Mutations at a nanobody interface with a DUF6973 protein

A single histidine lies among the leucines, serines and charged side chains of a mostly helical patch on the DUF6973 domain-containing protein of Vaginella massiliensis. That protein is the target here, and the binder is a nanobody of 114 residues. All structures are computed, and each mutation's effect on binding is judged by a model's score for the interface, with nothing measured.

Target sequence: MTLFKIIKNLSFRKTQRLFLAMLSKPLFLIPTVLATVESIIYSELYFDENHSGRGVANAFRHASWTVLIAKNVEYLTTKQKAMDWAEWITNLHEEVFYNTNDFDRLMDLHNNEIGRKFYIEHSKEEKLPKRKLMKKLVEKSQHAIGLETASEISSNIDELVFLKKWYK

Starting nanobody sequence: QVQLQESGGGLVQAGGSLRLSCAASGSLTSSNPAGWYRQAPGKQREFVAISRLGVTVYAGSVKGRFTISRDNAKNTVYLQMNSLEPEDTAVYYCNVNFDSKRYWGQGTQVTVSA

In silico complex, binder last:
């Protein structure tokens, strides 16, 4: 009973936090949901072939997700506010919709950060169409680092990462 | 450049406890990956613990005995080490990422006597 009650309370609190987040910036919600769908579509479009492996596709999906949130929200606000929102909502998502593997969470947080760095780097001078931006991210994803353990994640400050044991 | 300074190492008997501290000269937030590594003589540096945004991961050999924590107001990362064993003897290094750069402390010696 006590453990069941704790589990229910944690789920309720996480759901409440997400709901309150959606109320705080309701105009950013639709662009964020759109970006989530778009990241899946671009990942399937560019990585359904056999040339990059499943680990690279997963790393690309997380990075592209963050990039597309920032790009979609930037139509409504400044780049800095869009970047702050992208960081905040993706961090919240990892907290709320957490699966139990802490190594995967560290990997996903890292790849989201690499996505934010990528967007800053490629949005300084010219606003690229989404498709061109995603193709550049595909090129970057080809340099993603396969890791044996989570201890290596923080040492790869400029590259996307994936766990090798699942994505040979 | 950010500097990291470890402290709290020393000699302790098996079964004892120590608390390591790592003071950063940069502004520490929960989004900065922060962790602890150790290196025994003649061995490669090995992972001990890492923390980021409420996620903590421990090496299997220390899980349940060691706890990583932080006080961001003091720009400090901690490692509470309980139930110490002679095999925990090593130089312990703090590691923090700031602005996509990886920083290391100079290390603090922990010696666990039987």
């Amino acid at each position: 009973m006590t453990l069941f009650k704790i589990i229910k309370n944690l789920s309720f609190r996480k759901t409440q936090r997400l709901f309150l987040a959606m109320l705080s910036k309701p105009l950013f919600l639709i662009p964020t949901v759109l970006a989530t769908v778009e990241s899946i579509i671009y990942s399937e479009l560019y990585f359904d072939e056999n040339h990059s492996g499943r680990g690279v596709a997963n790393a690309f999906r997380h990075a592209s997700w963050t990039v597309l949130i920032a790009k979609n929200v930037e139509y409504l606000t400044t780049k800095q506010k869009a970047m702050d929102w992208a960081e905040w909502i993706t961090n919240l998502h990892e907290e709320v919709f957490y699966n139990t593997n802490d190594f995967d969470r560290l990997m996903d947080l890292h790849n989201n950060e690499i996505g934010r760095k990528f967007y800053i780097e490629h949005s300084k001078e010219e606003k690229l169409p989404k498709r061109k931006l995603m193709k550049k991210l595909v090129e970057k994803s080809q340099h993603a680092i396969g890791l044996e353990t989570a201890s290596e994640i923080s040492s790869n400050i400029d590259e996307l990462v994936f766990l090798k044991k699942w994505y040979k | 450049q950010v500097q990291l300074q470890e402290s709290g190492g020393g000699l302790v008997q098996a079964g004892g406890s120590l608390r390591l501290s790592c003071a950063a000269s940069g502004s520490l937030t929960s989004s900065n990956p922060a962790g602890w590594y150790r290196q025994a003589p003649g061995k490669q540096r090995e992972f001990v613990a890492i923390s980021r945004l409420g996620v903590t991961v421990y090496a299997g050999s220390v899980k349940g005995r060691f706890t990583i924590s932080r006080d961001n107001a003091k720009n400090t990362v901690y490692l509470q080490m309980n139930s110490l064993e002679p095999e925990d003897t090593a130089v312990y290094y703090c590691n923090v990422n700031f602005d996509s750069k990886r920083y290391w402390g100079q290390g603090t010696q922990v010696t666990v006597s039987a």

Residues are numbered sequentially along each chain, without an antibody numbering scheme. In the starting model, the nanobody's CDR2 loop lies against a helical stretch of the target running from D102 to E113. Its framework residues Y37 and F47 meet the target's S151, while CDR3 reaches the target's S154, S155 and K117. Each mutant is made from the running best, at first the starting design, and compared with it.

V55A trims a CDR2 valine that rests against the target's D102, R105 and L106. The predicted effect is positive, and the mutant becomes the running best. Alanine keeps all three contacts, and new hydrogen bonds appear nearby: backbone bonds link the binder's L53 to the target's R105 and the binder's T56 to the target's D102, while the binder's S100 bonds to the target's E113. Losing two methyl groups probably lets the loop settle closer to the helix.

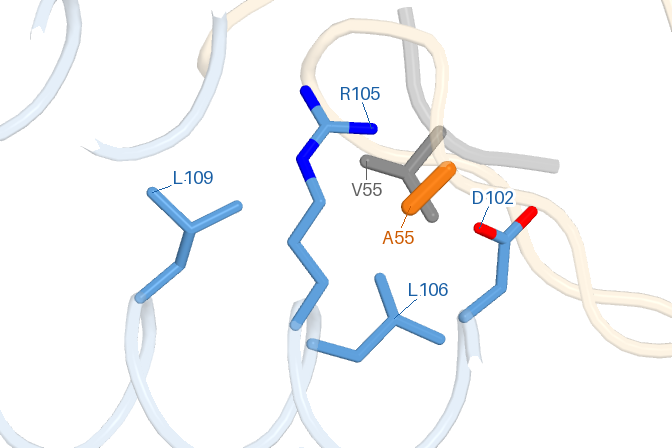
V55A beside the target's D102, R105, L106 and L109, with the old side chain in gray, the new one in orange and target residues in blue. Only one of the repeated predictions is pictured each time, with dashes for its possible hydrogen bonds; the text counts only contacts that most of the models share.

A55T puts a branched, hydroxyl-bearing side chain in place of that alanine, which touches the target's D102, R105 and L106. Predicted binding is much weaker, and A55 stays. The model finds no reliable placement for the mutant, so there are no new contacts to inspect. Size alone is an unlikely explanation, since the similarly shaped valine was accommodated. A polar hydroxyl may be poorly suited to a tight spot against the target's L106.

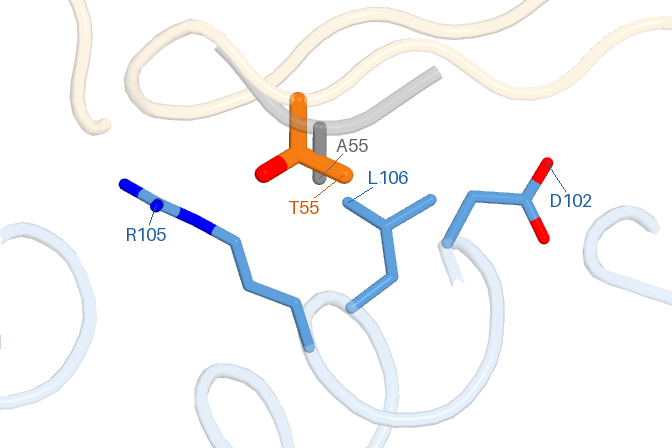
A55T with the target's D102, R105 and L106.

S30N/F98I changes one residue in CDR1 and one in CDR3, neither of which is in steady contact with the target. The pair is superior by the score, and both mutations are carried forward. The new residues make no lasting contact either, so the interface does not explain the gain. An effect on loop shape is conceivable, and neither mutation can be credited alone.

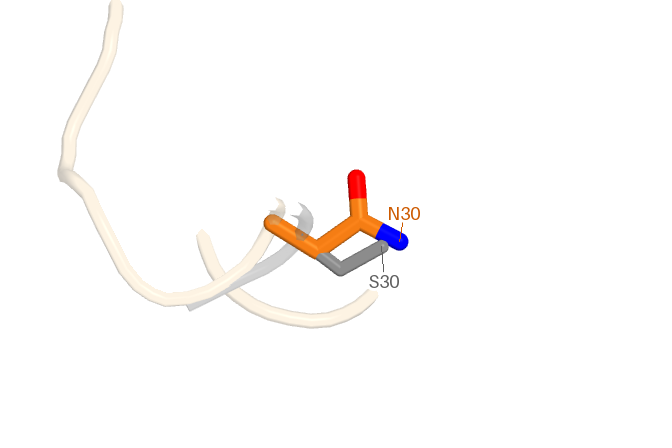
S30N, with no target residue near enough to be drawn.

R52M/L53D alters two adjacent CDR2 residues. The binder's R52 touches the target's L109 and forms a salt bridge with E113, although it also lies near the like charge of R116. The binder's L53 contacts the target's N91 and L109 and has a backbone hydrogen bond to R105. The combination is predicted to be strongly deleterious and is discarded. No dependable pose emerges. Methionine cannot form the salt bridge, and aspartate brings a charge where a leucine met a leucine, so either or both could be responsible.

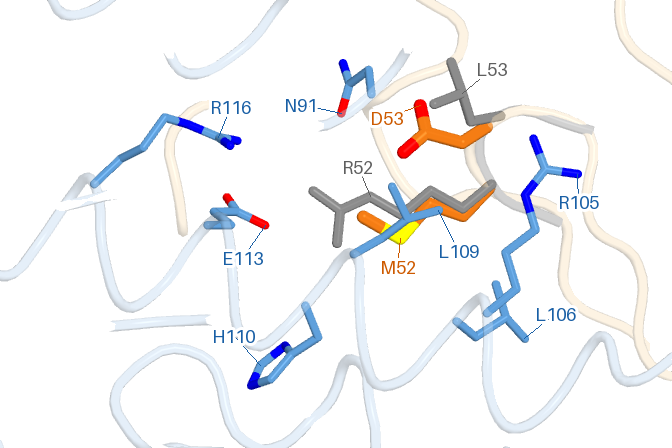
R52M/L53D laid onto the earlier design's pose, with the target's N91, R105, L106, L109, H110, E113 and R116.

R52Y replaces the same arginine on its own, exchanging its charged contact with the target's E113 and its contact with L109 for an aromatic side chain. Predicted binding is stronger, and this mutant takes over as the running best. The tyrosine lies against the target's L106, H110, I153 and I157 and forms a hydrogen bond to H110. Around it, the binder's S31 gains a hydrogen bond to the target's E113, P33 meets I157, and L53 comes against E113. The binder's L53 gives up its links to the target's N91 and R105, and A55 leaves D102. The likely advantage is that tyrosine covers three aliphatic side chains while pairing with the histidine, and it also removes a positive charge from the vicinity of the target's R116.

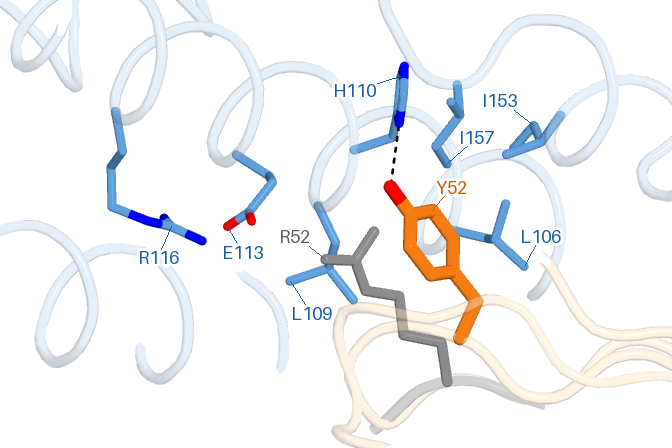
R52Y among the target's L106, L109, H110, E113, R116, I153 and I157.

Y52F removes only the hydroxyl from the binder's tyrosine, the group able to hydrogen-bond to the target's H110, and leaves the ring that contacts L106, I153 and I157. The predicted effect is strongly negative, so tyrosine is retained. The model can no longer dock the nanobody with confidence. Because the two residues differ by one oxygen, the result suggests that the bond to the histidine is central to this pose and that a hydrophobic ring is insufficient.

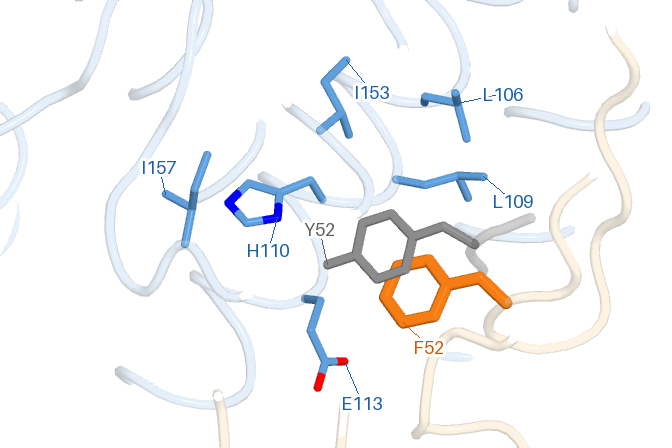
Y52F with the target's L106, L109, H110, E113, I153 and I157.

Y52Q substitutes a flexible amide for the tyrosine that spans the target's L106, H110, I153 and I157. This mutant is far inferior by the score and is set aside. The pose shifts, and the glutamine touches only the target's L109. The binder's L53 moves to the target's N91 and E95, and A55 returns to D102, while S31 loses its bond to E113 and P33 loses S154 and I157. Glutamine can form hydrogen bonds, but it apparently lacks the reach and broad surface needed to take the tyrosine's place.

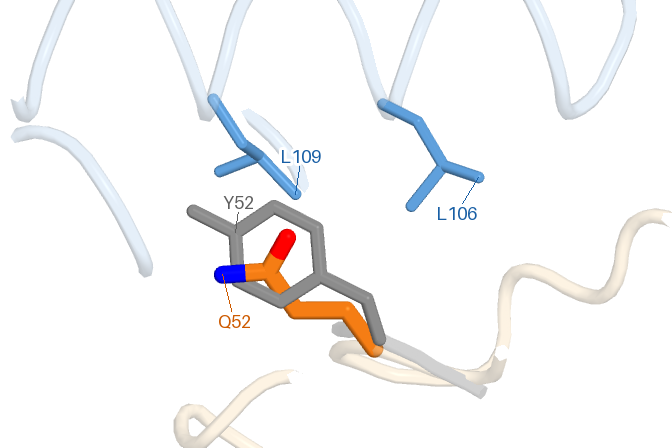
Y52Q with the target's L106 and L109, the old binder laid onto the new pose.

L53I/N95V changes the CDR2 leucine that lies across the target's L109, H110 and E113, together with a CDR3 asparagine that only grazes the target's S154. Predicted binding is far weaker, and neither mutation is kept. Isoleucine still touches L109 and E113 but misses H110, and the valine has no steady contact. Branching nearer the backbone may spoil the fit at position 53, though the contact changes are small for such a loss and N95V could contribute.

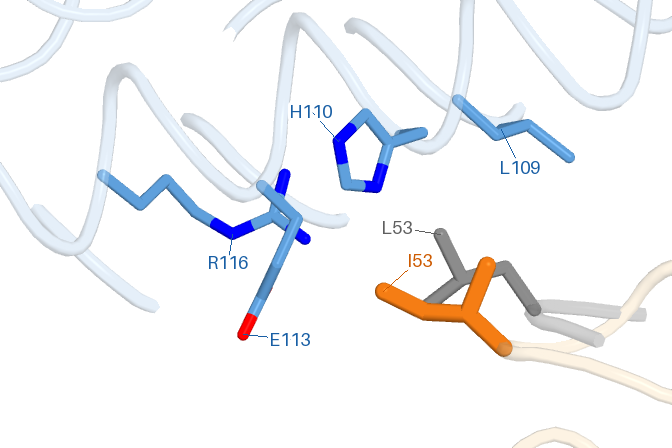
L53I with the target's L109, H110, E113 and R116.

Y52V/S100T replaces the tyrosine bonded to the target's H110 and a CDR3 serine that, in the running best, hydrogen-bonds to the target's D158. Together they have a large negative predicted effect, leaving the running best unchanged. The nanobody adopts a different pose, with V52 against the target's I40 and I41 and T100 against its Y167. Losing both ring and hydroxyl is a plausible cause, given the other substitutions for Y52, but the part played by S100T cannot be separated.

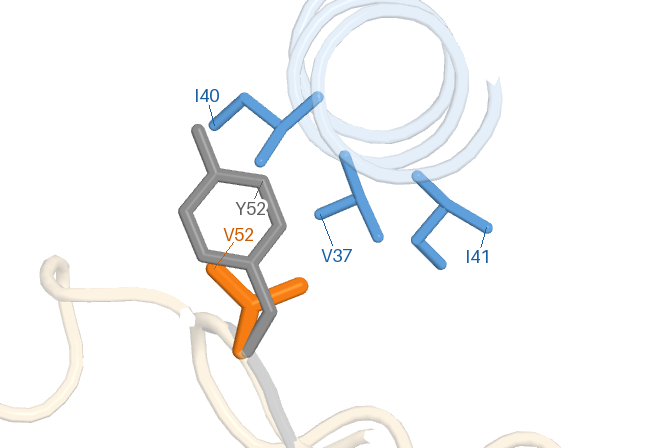
Y52V with the target's V37, I40 and I41, the old binder laid onto the new pose.

G54T adds a side chain to a CDR2 glycine that just brushes the target's R105. The mutation is predicted to be neutral and is not adopted. Threonine forms two hydrogen bonds with R105, one involving backbone, while the binder's P33 loses contact with the target's S154. Bonds to an exposed arginine compete with water and may bring little net gain.

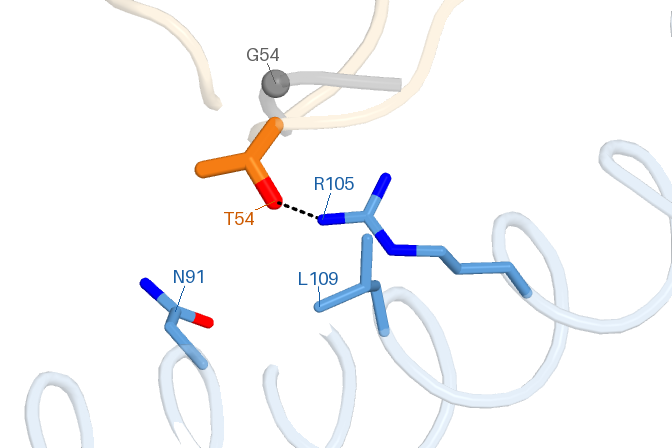
G54T with the target's N91, R105 and L109.

G54S places a smaller hydroxyl side chain at the same glycine, on the fringe of the target's R105. Predicted binding is about the same, and glycine remains. Serine reproduces the threonine's bonds to R105, and the binder's P33 again parts from the target's S154. The position seems to have room for a small polar residue without profiting from one.

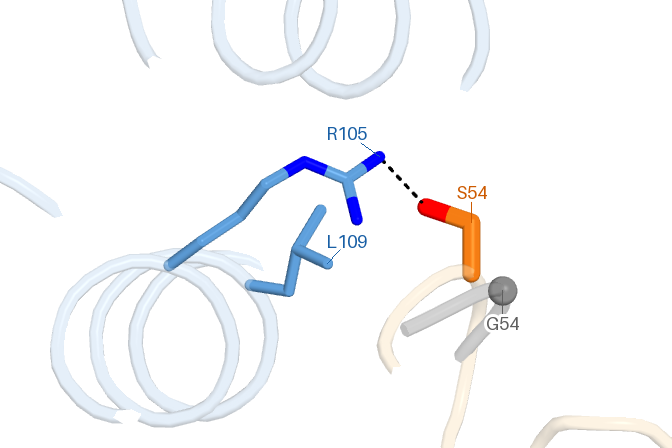
G54S with the target's R105 and L109.

R102D reverses the charge of a binder CDR3 arginine that lies along the target's S154 and S155 and hydrogen-bonds to the latter. By the score the mutant is on a par with the running best, which stands. The aspartate makes only glancing contact with the two serines. The binder's N97 moves against the target's S154 and away from I157, and P33 loses S154. Since the serines are uncharged, the sign of the charge here probably matters little, and the lost hydrogen bond appears dispensable.

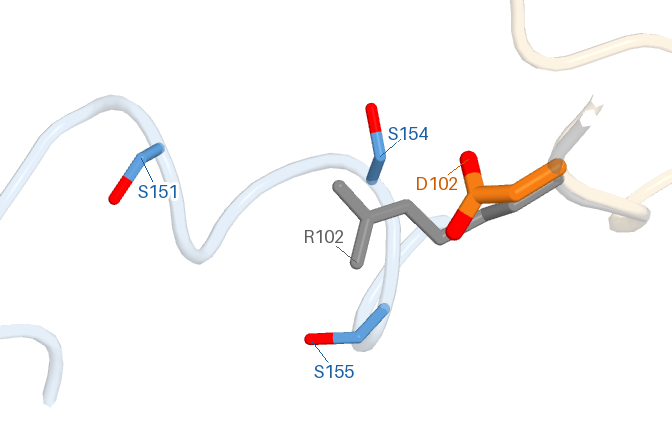
The binder's R102D with the target's S151, S154 and S155.

I50V/N97G shortens two binder residues. I50, in CDR2, is in marginal contact with the target's L106 and A150, while N97, in CDR3, hydrogen-bonds to the backbone of the target's S154 and touches I157. The pair is predicted to be highly deleterious and is dropped. Valine keeps the same slight contacts, but glycine hardly reaches S154. The binder's Y52 also loses the target's I157, and its R102 loses both the contact with S154 and the bond to S155. N97G is the likelier cause, since it removes a hydrogen bond and may loosen CDR3, although it is not tested alone.

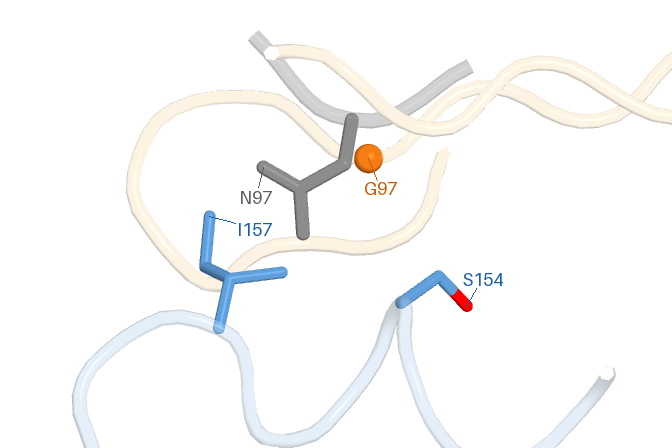
N97G with the target's S154 and I157.

R102K keeps the positive charge of the binder arginine that contacts the target's S154 and S155. The predicted effect is negligible, so arginine stays. Lysine preserves the hydrogen bond to S155 without lying as closely against the serines. Together with the aspartate result, this points to a tolerant position at the edge of the interface.

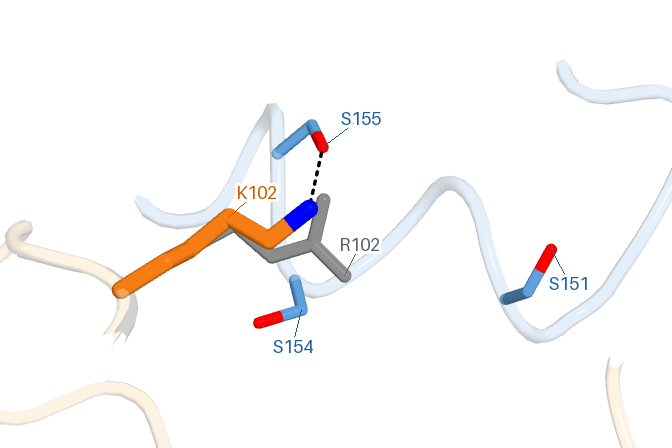
The binder's R102K with the target's S151, S154 and S155.

L53Y enlarges the CDR2 leucine that touches the target's L109, H110 and E113. Predicted binding is markedly weaker, and leucine is retained. The tyrosine contacts the target's N91 and L109 and hydrogen-bonds to E113 and R116, and the binder's V57 gains contact with the target's F103. However, position 53 no longer touches H110, the binder's S31 loses its bond to E113, P33 loses S154, and Y52 loses I157. The larger ring probably displaces its neighbors at a cost that its new hydrogen bonds do not repay.

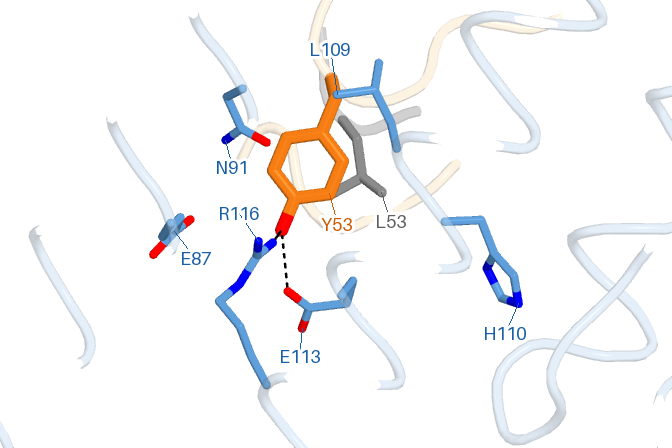
L53Y with the target's E87, N91, L109, H110, E113 and R116.

The best design overall is S30N/R52Y/V55A/F98I. It is far superior to the starting nanobody by the score, and its interface is predicted with confidence.

Final nanobody sequence: QVQLQESGGGLVQAGGSLRLSCAASGSLTNSNPAGWYRQAPGKQREFVAISYLGATVYAGSVKGRFTISRDNAKNTVYLQMNSLEPEDTAVYYCNVNIDSKRYWGQGTQVTVSA

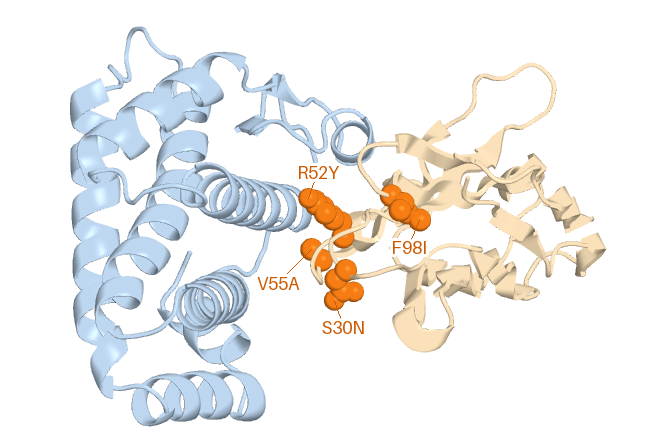
The final complex, with the target in pale blue, the binder in pale orange and the side chains that differ from the start as orange spheres.

For this target, the predictions favor an interface centered on CDR2. Binder position 52 does best with tyrosine, whose ring covers the target's L106, I153 and I157 and whose hydroxyl can pair with H110. Position 53 favors leucine across the target's L109, H110 and E113, and position 55 a small nonpolar residue, alanine, against L106. In support, the binder's N97 bonds to the backbone of the target's S154 and appears worth preserving, S31 and S100 bond to the target's E113 and D158, and Y37 and F47 rest on its S151. The binder's N30 and I98 are favored as a pair, for reasons the contacts do not reveal.

The predictions argue against replacing the tyrosine at 52, even with phenylalanine, and against threonine at 55 or tyrosine at 53. Aspartate or isoleucine at 53 and glycine at 97 are also suspect, though each appears only in a double mutant. Binder positions 54 and 102 tolerate the substitutions tried, and added hydrogen bonds to the target's R105 from position 54 bring no predicted gain.